The starting design was a 72-residue helical minibinder modelled against a metal-binding protein from Halobacteriales. Nothing was assayed: all structures and effects on binding were computed predictions.

Target sequence: MRKQELIHVHELLAAVERFCECELGVRVDAPEYESMRVRPHAIHAAKARHETAVFHLAETIDEAMTDAVATEKPAPEMAAD

Starting design: MSLEEIKEILLKLGPKEIVKFLIEEVSPEEFIEILSNDEGKDYILKAFKDNKEAAKELIKAIKKHLEKVIKQ

Predicted complex (target, then binder):
Amino acid sequence: MRKQELIHVHELLAAVERFCECELGVRVDAPEYESMRVRPHAIHAAKARHETAVFHLAETIDEAMTDAVATEKPAPEMAAD
Amino acid sequence: MSLEEIKEILLKLGPKEIVKFLIEEVSPEEFIEILSNDEGKDYILKAFKDNKEAAKELIKAIKKHLEKVIKQ
């Protein structure tokens, strides 16, 4: 993958995280990602740093969504949900 | 398949069909390219606004494709 494409993916995941919180109401806590201090537009940061940040963020979002869906999966007999 | 054709197909699909289409019919490179475009990203995310289950599946698909593209 080219570095430019990886940076675009990093931007995508930041937008997905924001979407989960703002539109779905799912809290995404990414302390390992945040500790790296690598923003999507950090064009001078090494490709490997963007790659690591992308994997941390993607994993954290996946876990947050998995937990959120698990909380909602039982459909009660009443019209809840 | 061109990116424009993929976008037109996505406009006709609901959230679960979008995830299935992106996983089954779109290459990893095309998938990332569509989502890297602001218009495609916004459209796809808005389709999942009220469907956490489908959004989870989209996120798993994104993660899976990233692993394939980056490892190559």

The binder's fifth helix made most of the interface. Its Ile59 lay against target Val16, Ile61, Asp62 and Met65, its Leu66 against Val9 and Leu13, and its Ile70 against Met1, Leu6, Glu51 and Phe55. On the same helix, Lys63 formed salt bridges with target Glu59 and Asp62, and Lys52 with target Glu72. The binder's third and fourth helices covered a neighbouring strip, from target His8 through Leu12 to Phe19.

## Candidate 1

With K20R, S36T and L66I, the complex was predicted to be tighter than the starting one, and this became the working design. On the binder's third helix, Ser36 had touched only target His8, whereas threonine, with its extra methyl group, also reached Val9 and Leu12. Binder Ile66 kept the leucine's contacts with target Val9 and Leu13, and position 20 made no lasting contact either way. The added packing at 36 was a plausible cause, though no mutation was tested alone.

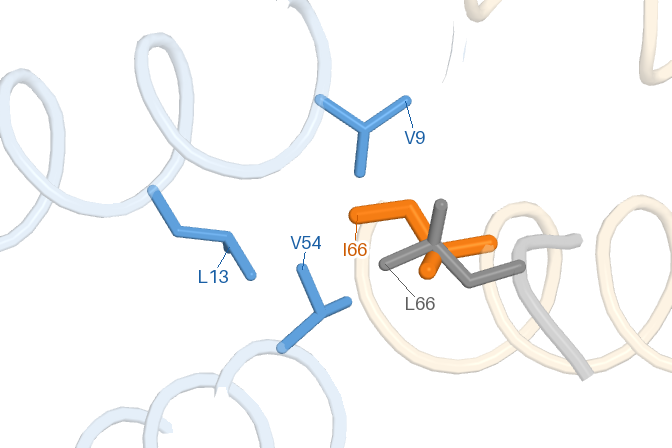
L66I, with the old side chain in gray, the new one in orange, and target Val9, Leu13 and Val54 in blue. Here and below, any dashes link polar atoms that lie close in one sampled model; only those that persist from model to model count as bonds in the text.

## Candidate 2

The L45M, K63N and E67I variant was dropped, with far worse predicted binding than the working design. Binder Met45 added target Val16 to its contact with Phe19, and Ile67 removed a negative charge near target Glu59 while trading Phe55 for Ala58. Neutral Asn63, however, gave up the salt bridges to target Glu59 and Asp62, which may have outweighed any benefit.

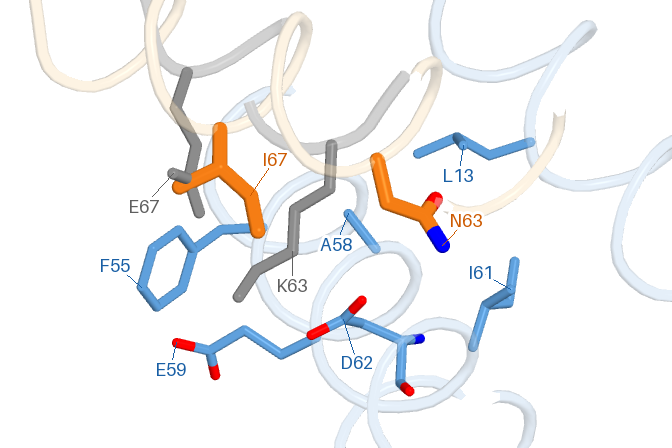
K63N and E67I near target Phe55, Ala58, Glu59 and Asp62.

## Candidate 3

With K41I and L45M, both on the fourth helix, predicted binding went down, and neither was kept. Binder Ile41 stayed on target Leu12 but exchanged Ala15 for Val16, while Met45 met target Phe19 as leucine had. Binder Thr36 lost target Val9. These small shifts did not clearly explain the decline.

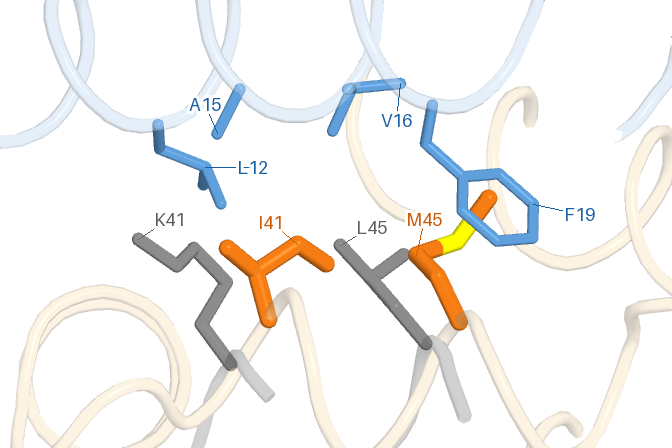
K41I and L45M beside target Leu12, Ala15, Val16 and Phe19.

## Candidate 4

The computed verdict on I32A and K56H was much worsened binding, so both were discarded. Binder position 32 only grazed the target before and after. On the fifth helix, His56 gained hydrogen bonds to target Asp62 and Thr66 but lost the lysine's contact with Val69. Binder Thr36 also came off target Val9 and Leu12, suggesting that the new bonds did not repay the disturbed packing.

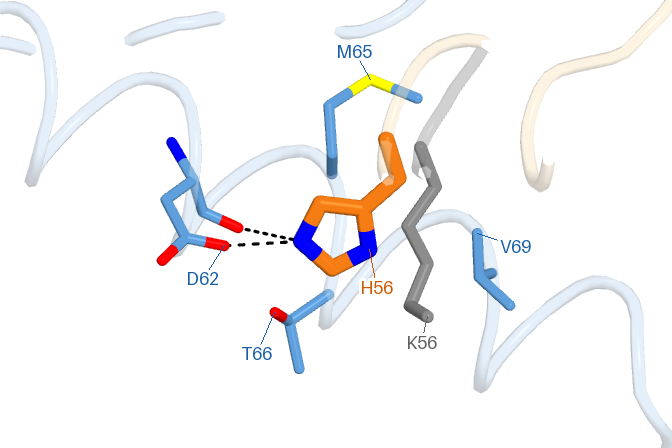
K56H with target Asp62, Met65, Thr66 and Val69.

## Candidate 5

The T36V and I66N variant fell far short of the working design in predicted binding and was set aside. It could not be placed reliably on the target, so its contacts were unknown. Valine removed the hydroxyl at binder position 36, and asparagine put a polar amide where Ile66 had met target Val9 and Leu13, probably a poor match for those hydrophobic side chains.

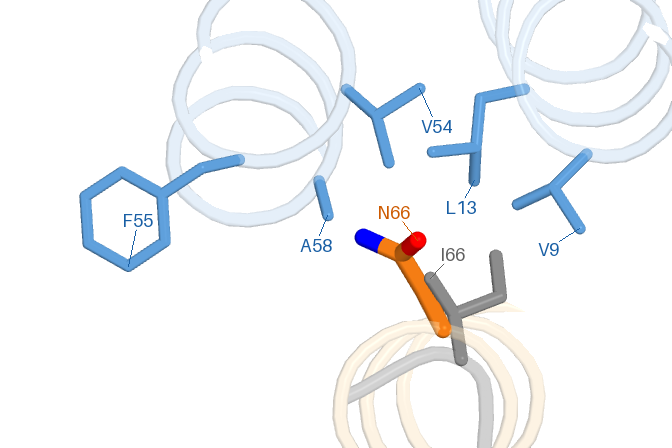
I66N with target Val9, Leu13, Val54, Phe55 and Ala58.

## Candidate 6

The complex carrying T36M, L45W and I59G was predicted to be far weaker than that of the working design, which was retained. No dependable binding arrangement emerged. Glycine removed the side chain that had rested on target Val16, Ile61 and Met65, and it tends to destabilize helices. The larger residues at binder positions 36 and 45 might also have crowded the interface.

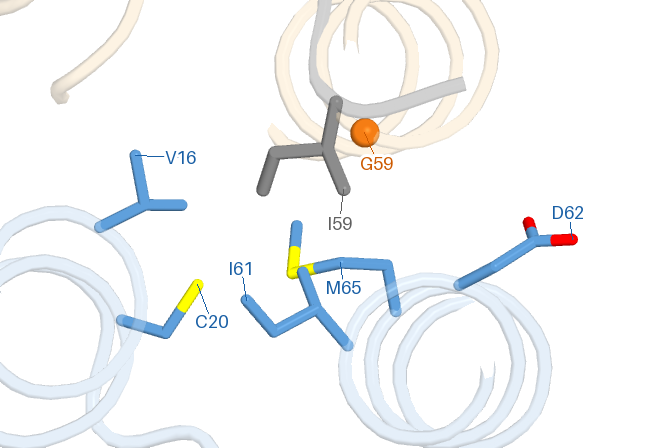
I59G with target Val16, Cys20, Ile61, Asp62 and Met65.

## Candidate 7

The L35M, K64E and K71S variant brought no real gain or loss in predicted binding, leaving the working design unchanged. Binder Met35 preserved the hydrophobic contact with target Leu12, and the charge reversal at 64 involved no persistent target contact. Binder Ser71 lost the lysine's contact with target Phe55, which suggested that this contact was dispensable.

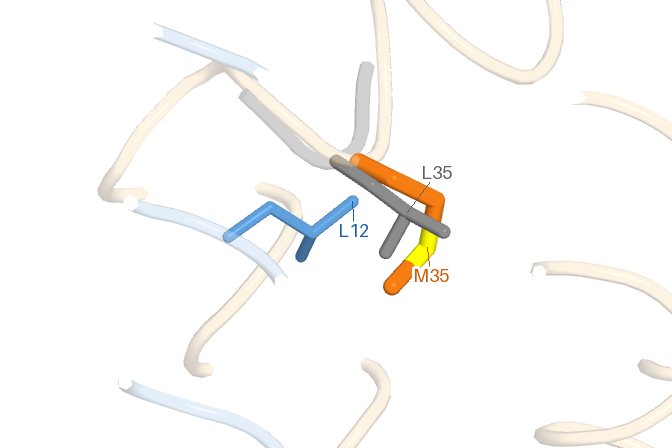
L35M beside target Leu12.

## Candidate 8

With K52Y, A55W and I59L, all on the fifth helix, predicted binding fell sharply, and none was adopted. The variant's placement was too uncertain to assign contacts. Binder Ala55 had sat just within reach of target Phe19, Leu24 and Met65, so tryptophan may have been too large there, although either accompanying mutation could have contributed.

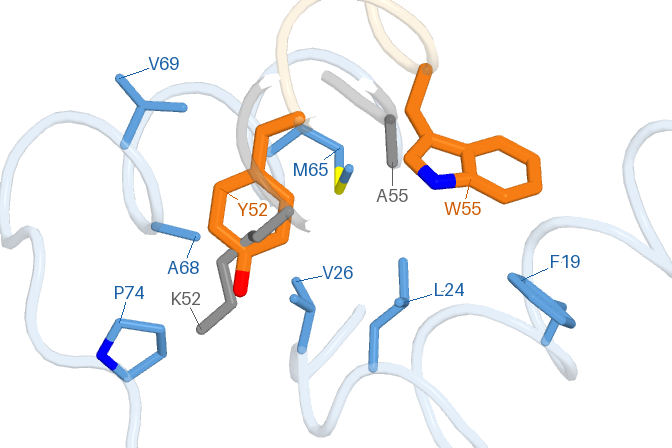
K52Y and A55W with target Phe19, Leu24, Val26, Met65 and Val69.

## Candidate 9

For K56H, K60R and I62Y, the verdict was a large loss of modelled binding, and the working design stood. Binder His56 again hydrogen-bonded to target Asp62 and Thr66, Arg60 only brushed target Asp62, and Tyr62 settled against target Leu12. Binder Leu35 moved from target Leu12 to Phe19, and Thr36 lost target His8 and Val9. The bulky tyrosine may have displaced the third helix.

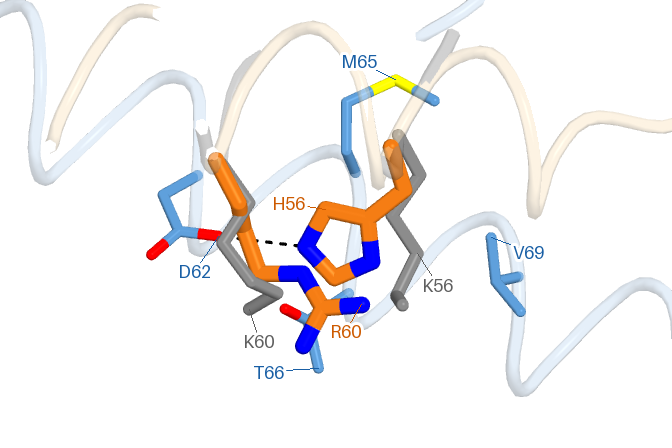
K56H and K60R near target Asp62, Met65, Thr66 and Val69.

## Candidate 10

The L35A, K41Y and E53D variant greatly underperformed the working design in predicted binding and was dropped. Binder Ala35 and Tyr41 still touched target Leu12, though alanine offered less surface and Thr36 lost that contact. Binder Glu53 had rested on target Val69, whereas Asp53 lay near target Glu72. Thinner packing and charge repulsion were both possible causes.

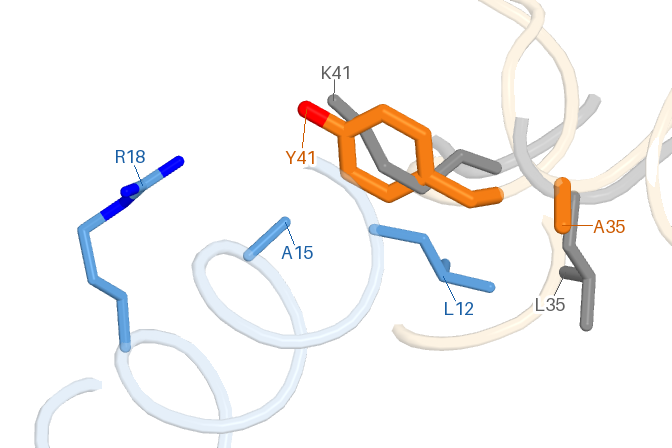
K41Y and L35A beside target Leu12, Ala15 and Arg18.

## Candidate 11

With K41N, L45M and K63R, the complex was expected to hold less tightly, so the mutations were not kept. Binder Arg63 preserved the salt bridges to target Glu59 and Asp62, and Met45 added target Val16. The short, polar Asn41 scarcely reached target Leu12 and left Ala15, perhaps giving up useful packing from the lysine's hydrocarbon stem.

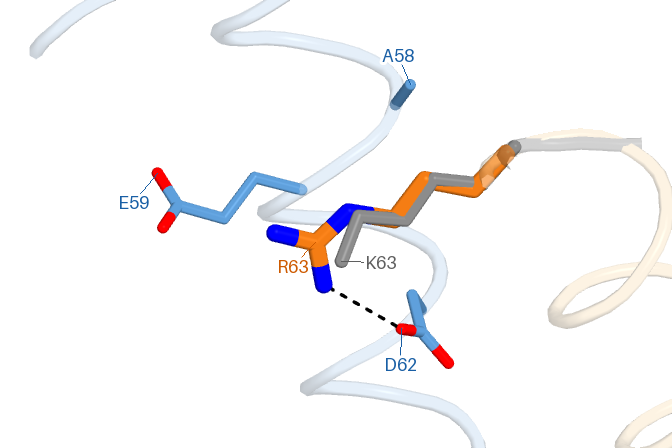
K63R with target Ala58, Glu59 and Asp62.

## Candidate 12

The Y43V and K56A variant was a keeper, predicted to bind better, and became the working design. Binder Lys56 had stretched across target Met65, Thr66 and Val69, while alanine touched only Met65. Binder position 43 stayed out of regular contact, but Phe48 gained packing against target Phe19. Alanine's strong preference for helices or a subtle resettling of the fourth helix might have helped, but the two mutations were not separated.

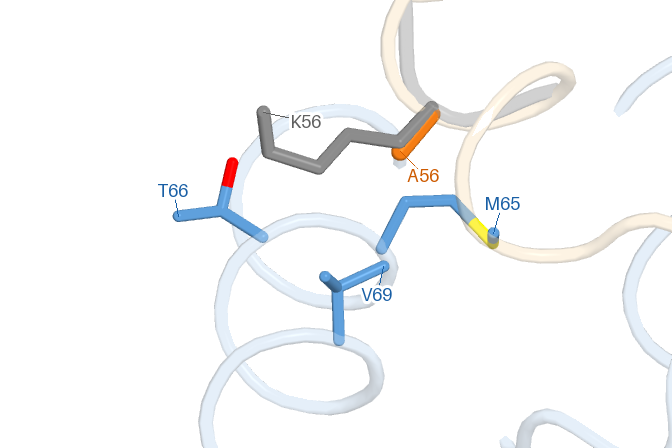
K56A beside target Met65, Thr66 and Val69.

## Candidate 13

With K41Y, K52V and A56V, computed binding went down steeply, and all were discarded. Binder Tyr41 and Val56 kept their predecessors' partners, while Val52 exchanged target Val26 and Ala68 for Leu24 and Val69. Farther away, binder Thr36, Ile66 and Ile70 lost target Leu12, Leu13 and Leu6, respectively. Despite some new contacts, the binder seemed to have shifted into a poorer fit.

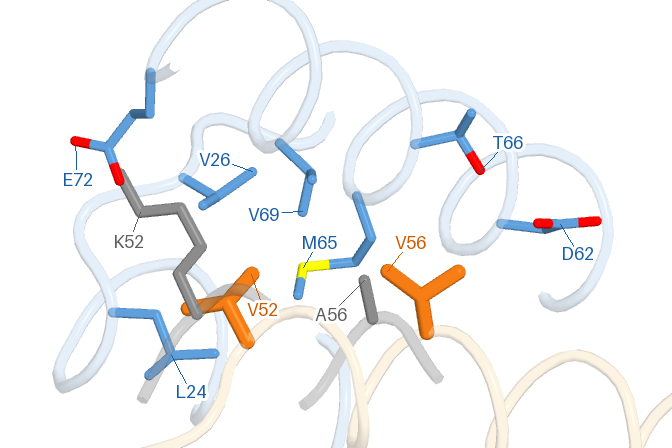
K52V and A56V near target Leu24, Val26, Met65 and Val69.

## Candidate 14

The verdict on L35W, A55T and K60D was far weaker predicted binding, and they were not carried forward. Binder Trp35 added target Val16, and Thr55 packed more fully against target Phe19, Leu24 and Met65, but binder Thr36 and Lys41 lost target Leu12. Binder Lys60 had formed a salt bridge with target Asp62 in the working design, so aspartate probably turned an attraction into a repulsion.

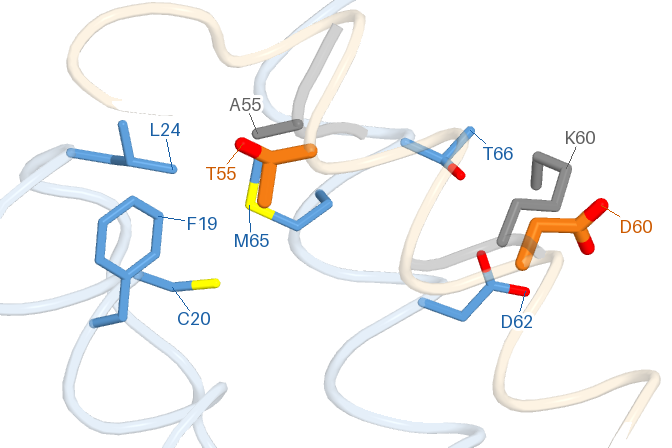
A55T and K60D near target Phe19, Leu24, Asp62 and Met65.

## Candidate 15

The K41L, F48L and D50N variant outperformed the working design in predicted binding and replaced it. The contacts did not explain the gain: binder Leu41 kept target Leu12 but lost Ala15, and Leu48 only skimmed target Phe19. Leucine at 41 may have suited the hydrophobic surface better than a charged lysine. In the binder's loop, Asn50 also removed a negative charge near target Glu23, although it hardly touched that residue.

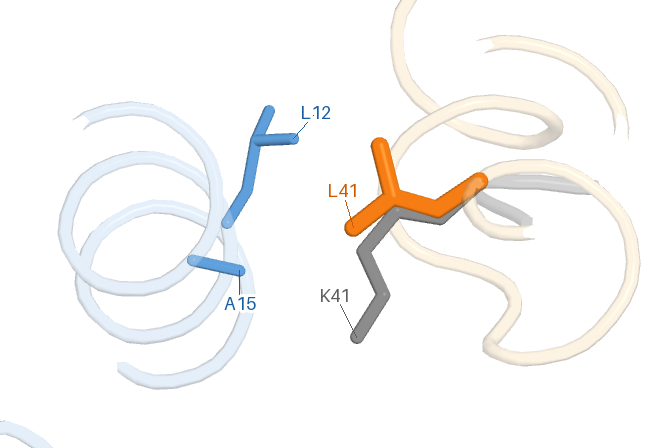
K41L beside target Leu12 and Ala15.

## Candidate 16

The complex with T36L, V69M and I70N was modelled as less tight, and the working design was retained. Binder Leu36 lost target Val9, while Met69 stayed on target Met1. Binder Asn70 gained a hydrogen bond to target Glu51 and kept Phe55 but gave up Met1 and Leu6, probably a poor exchange on this largely nonpolar patch.

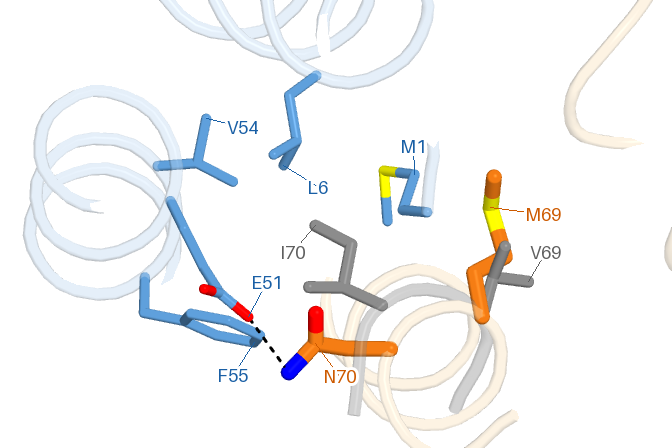
I70N and V69M with target Met1, Leu6, Glu51 and Phe55.

## Candidate 17

The L35M, L48A and K60R variant was dropped, as it was predicted to bind far worse. The contacts offered no clear reason. Binder Met35 stayed on target Leu12, and Arg60 kept the salt bridge to target Asp62 while adding a hydrogen bond to Thr66. Binder position 48 remained marginal to the interface, so any harm from alanine may have arisen within the binder's own packing.

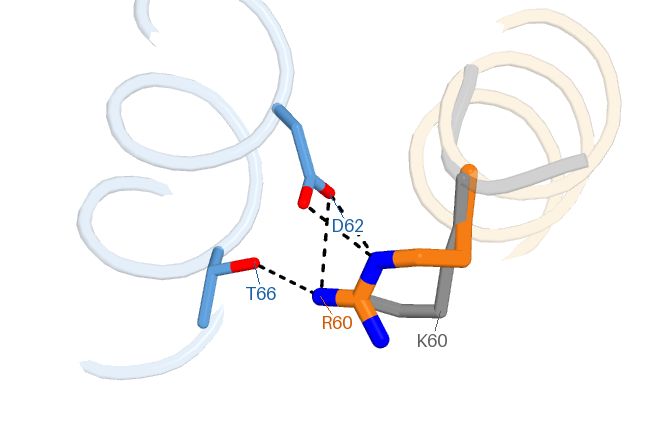
K60R beside target Asp62 and Thr66.

## Candidate 18

With L41Y, K52I and I59F, expected binding fell a long way, and none was kept. Binder Tyr41 hydrogen-bonded to the backbone of target Ala15, and Phe59 added target Leu13 and Ala58. However, binder Lys63 lost target Ala58, and Ile52 left target Leu24, Val26 and Met65 for Ala68 and Val69. The aromatic rings may have crowded the interface, or the lysine's reach at 52 may have been missed.

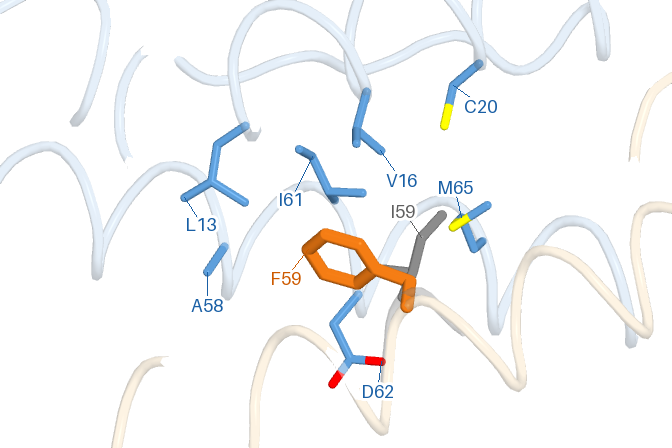
I59F among target Leu13, Val16, Ala58, Ile61 and Met65.

## Candidate 19

For L48A and K71N, the computed verdict was much worsened binding, and both were discarded. Binder Ala48, like leucine, only grazed target Phe19 and Leu24, while Asn71 largely withdrew from target Phe55. Losing that contact had been tolerated in candidate 7, and both candidates containing L48A fared very poorly, which pointed to position 48 without proving it responsible.

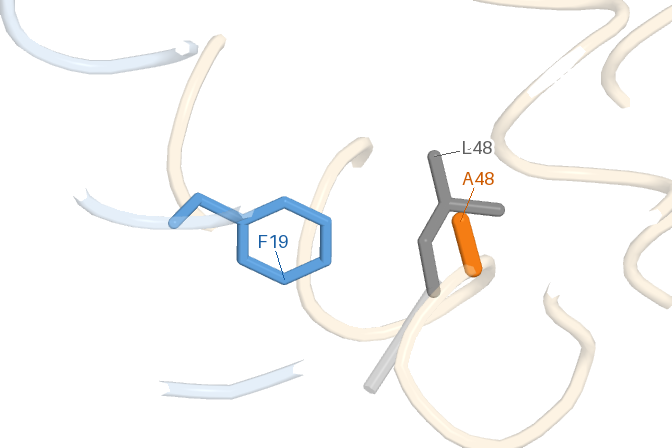
L48A beside target Phe19.

## The resulting design

Candidate 15 was the best overall, with a confidently modelled interface and far better predicted binding than the start. It carried K20R, S36T, K41L, Y43V, F48L, D50N, K56A and L66I.

Final sequence: MSLEEIKEILLKLGPKEIVRFLIEEVSPEEFIEILTNDEGLDVILKALKNNKEAAAELIKAIKKHIEKVIKQ

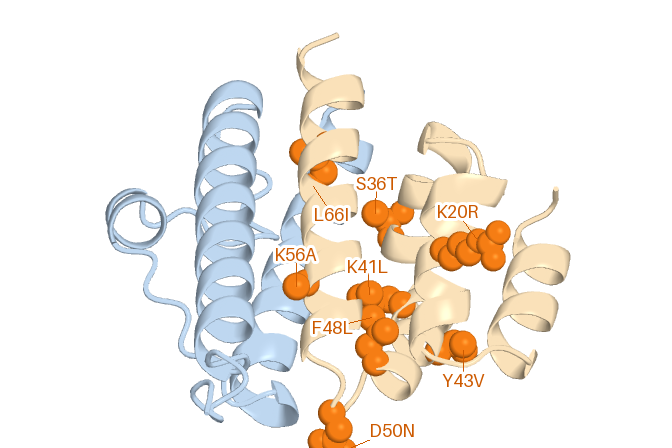
The whole final complex, with the target in pale blue, the binder in pale orange and side chains that differ from the start as orange spheres.

## What the target wanted from a binder

Because mutations always came in groups, preferences at single positions remained inferences. The predictions favored a fifth helix with medium-sized aliphatic side chains: binder Ile59 on target Val16, Ile61 and Met65, binder Ile66 on target Val9 and Leu13, and binder Ile70 on target Met1, Leu6 and Phe55. Alongside it, binder Leu35, Thr36 and Leu41 gathered around target Leu12, and Leu45 covered target Phe19.

They also favored positive charges facing the target's acids, with binder Lys60 and Lys63 at target Asp62 and binder Lys49 at target Glu23. The best binder had small alanines at 55 and 56, a long lysine at 52, and a leucine at 48, where further trimming accompanied large losses.

The predictions argued against polar residues at binder positions 66 and 70, glycine or an aromatic ring at 59, bulky aromatics at 35, 41 or 55, and acidic residues near target Asp62 or Glu72. Extra hydrogen bonds did not rescue candidates that lost existing hydrophobic packing.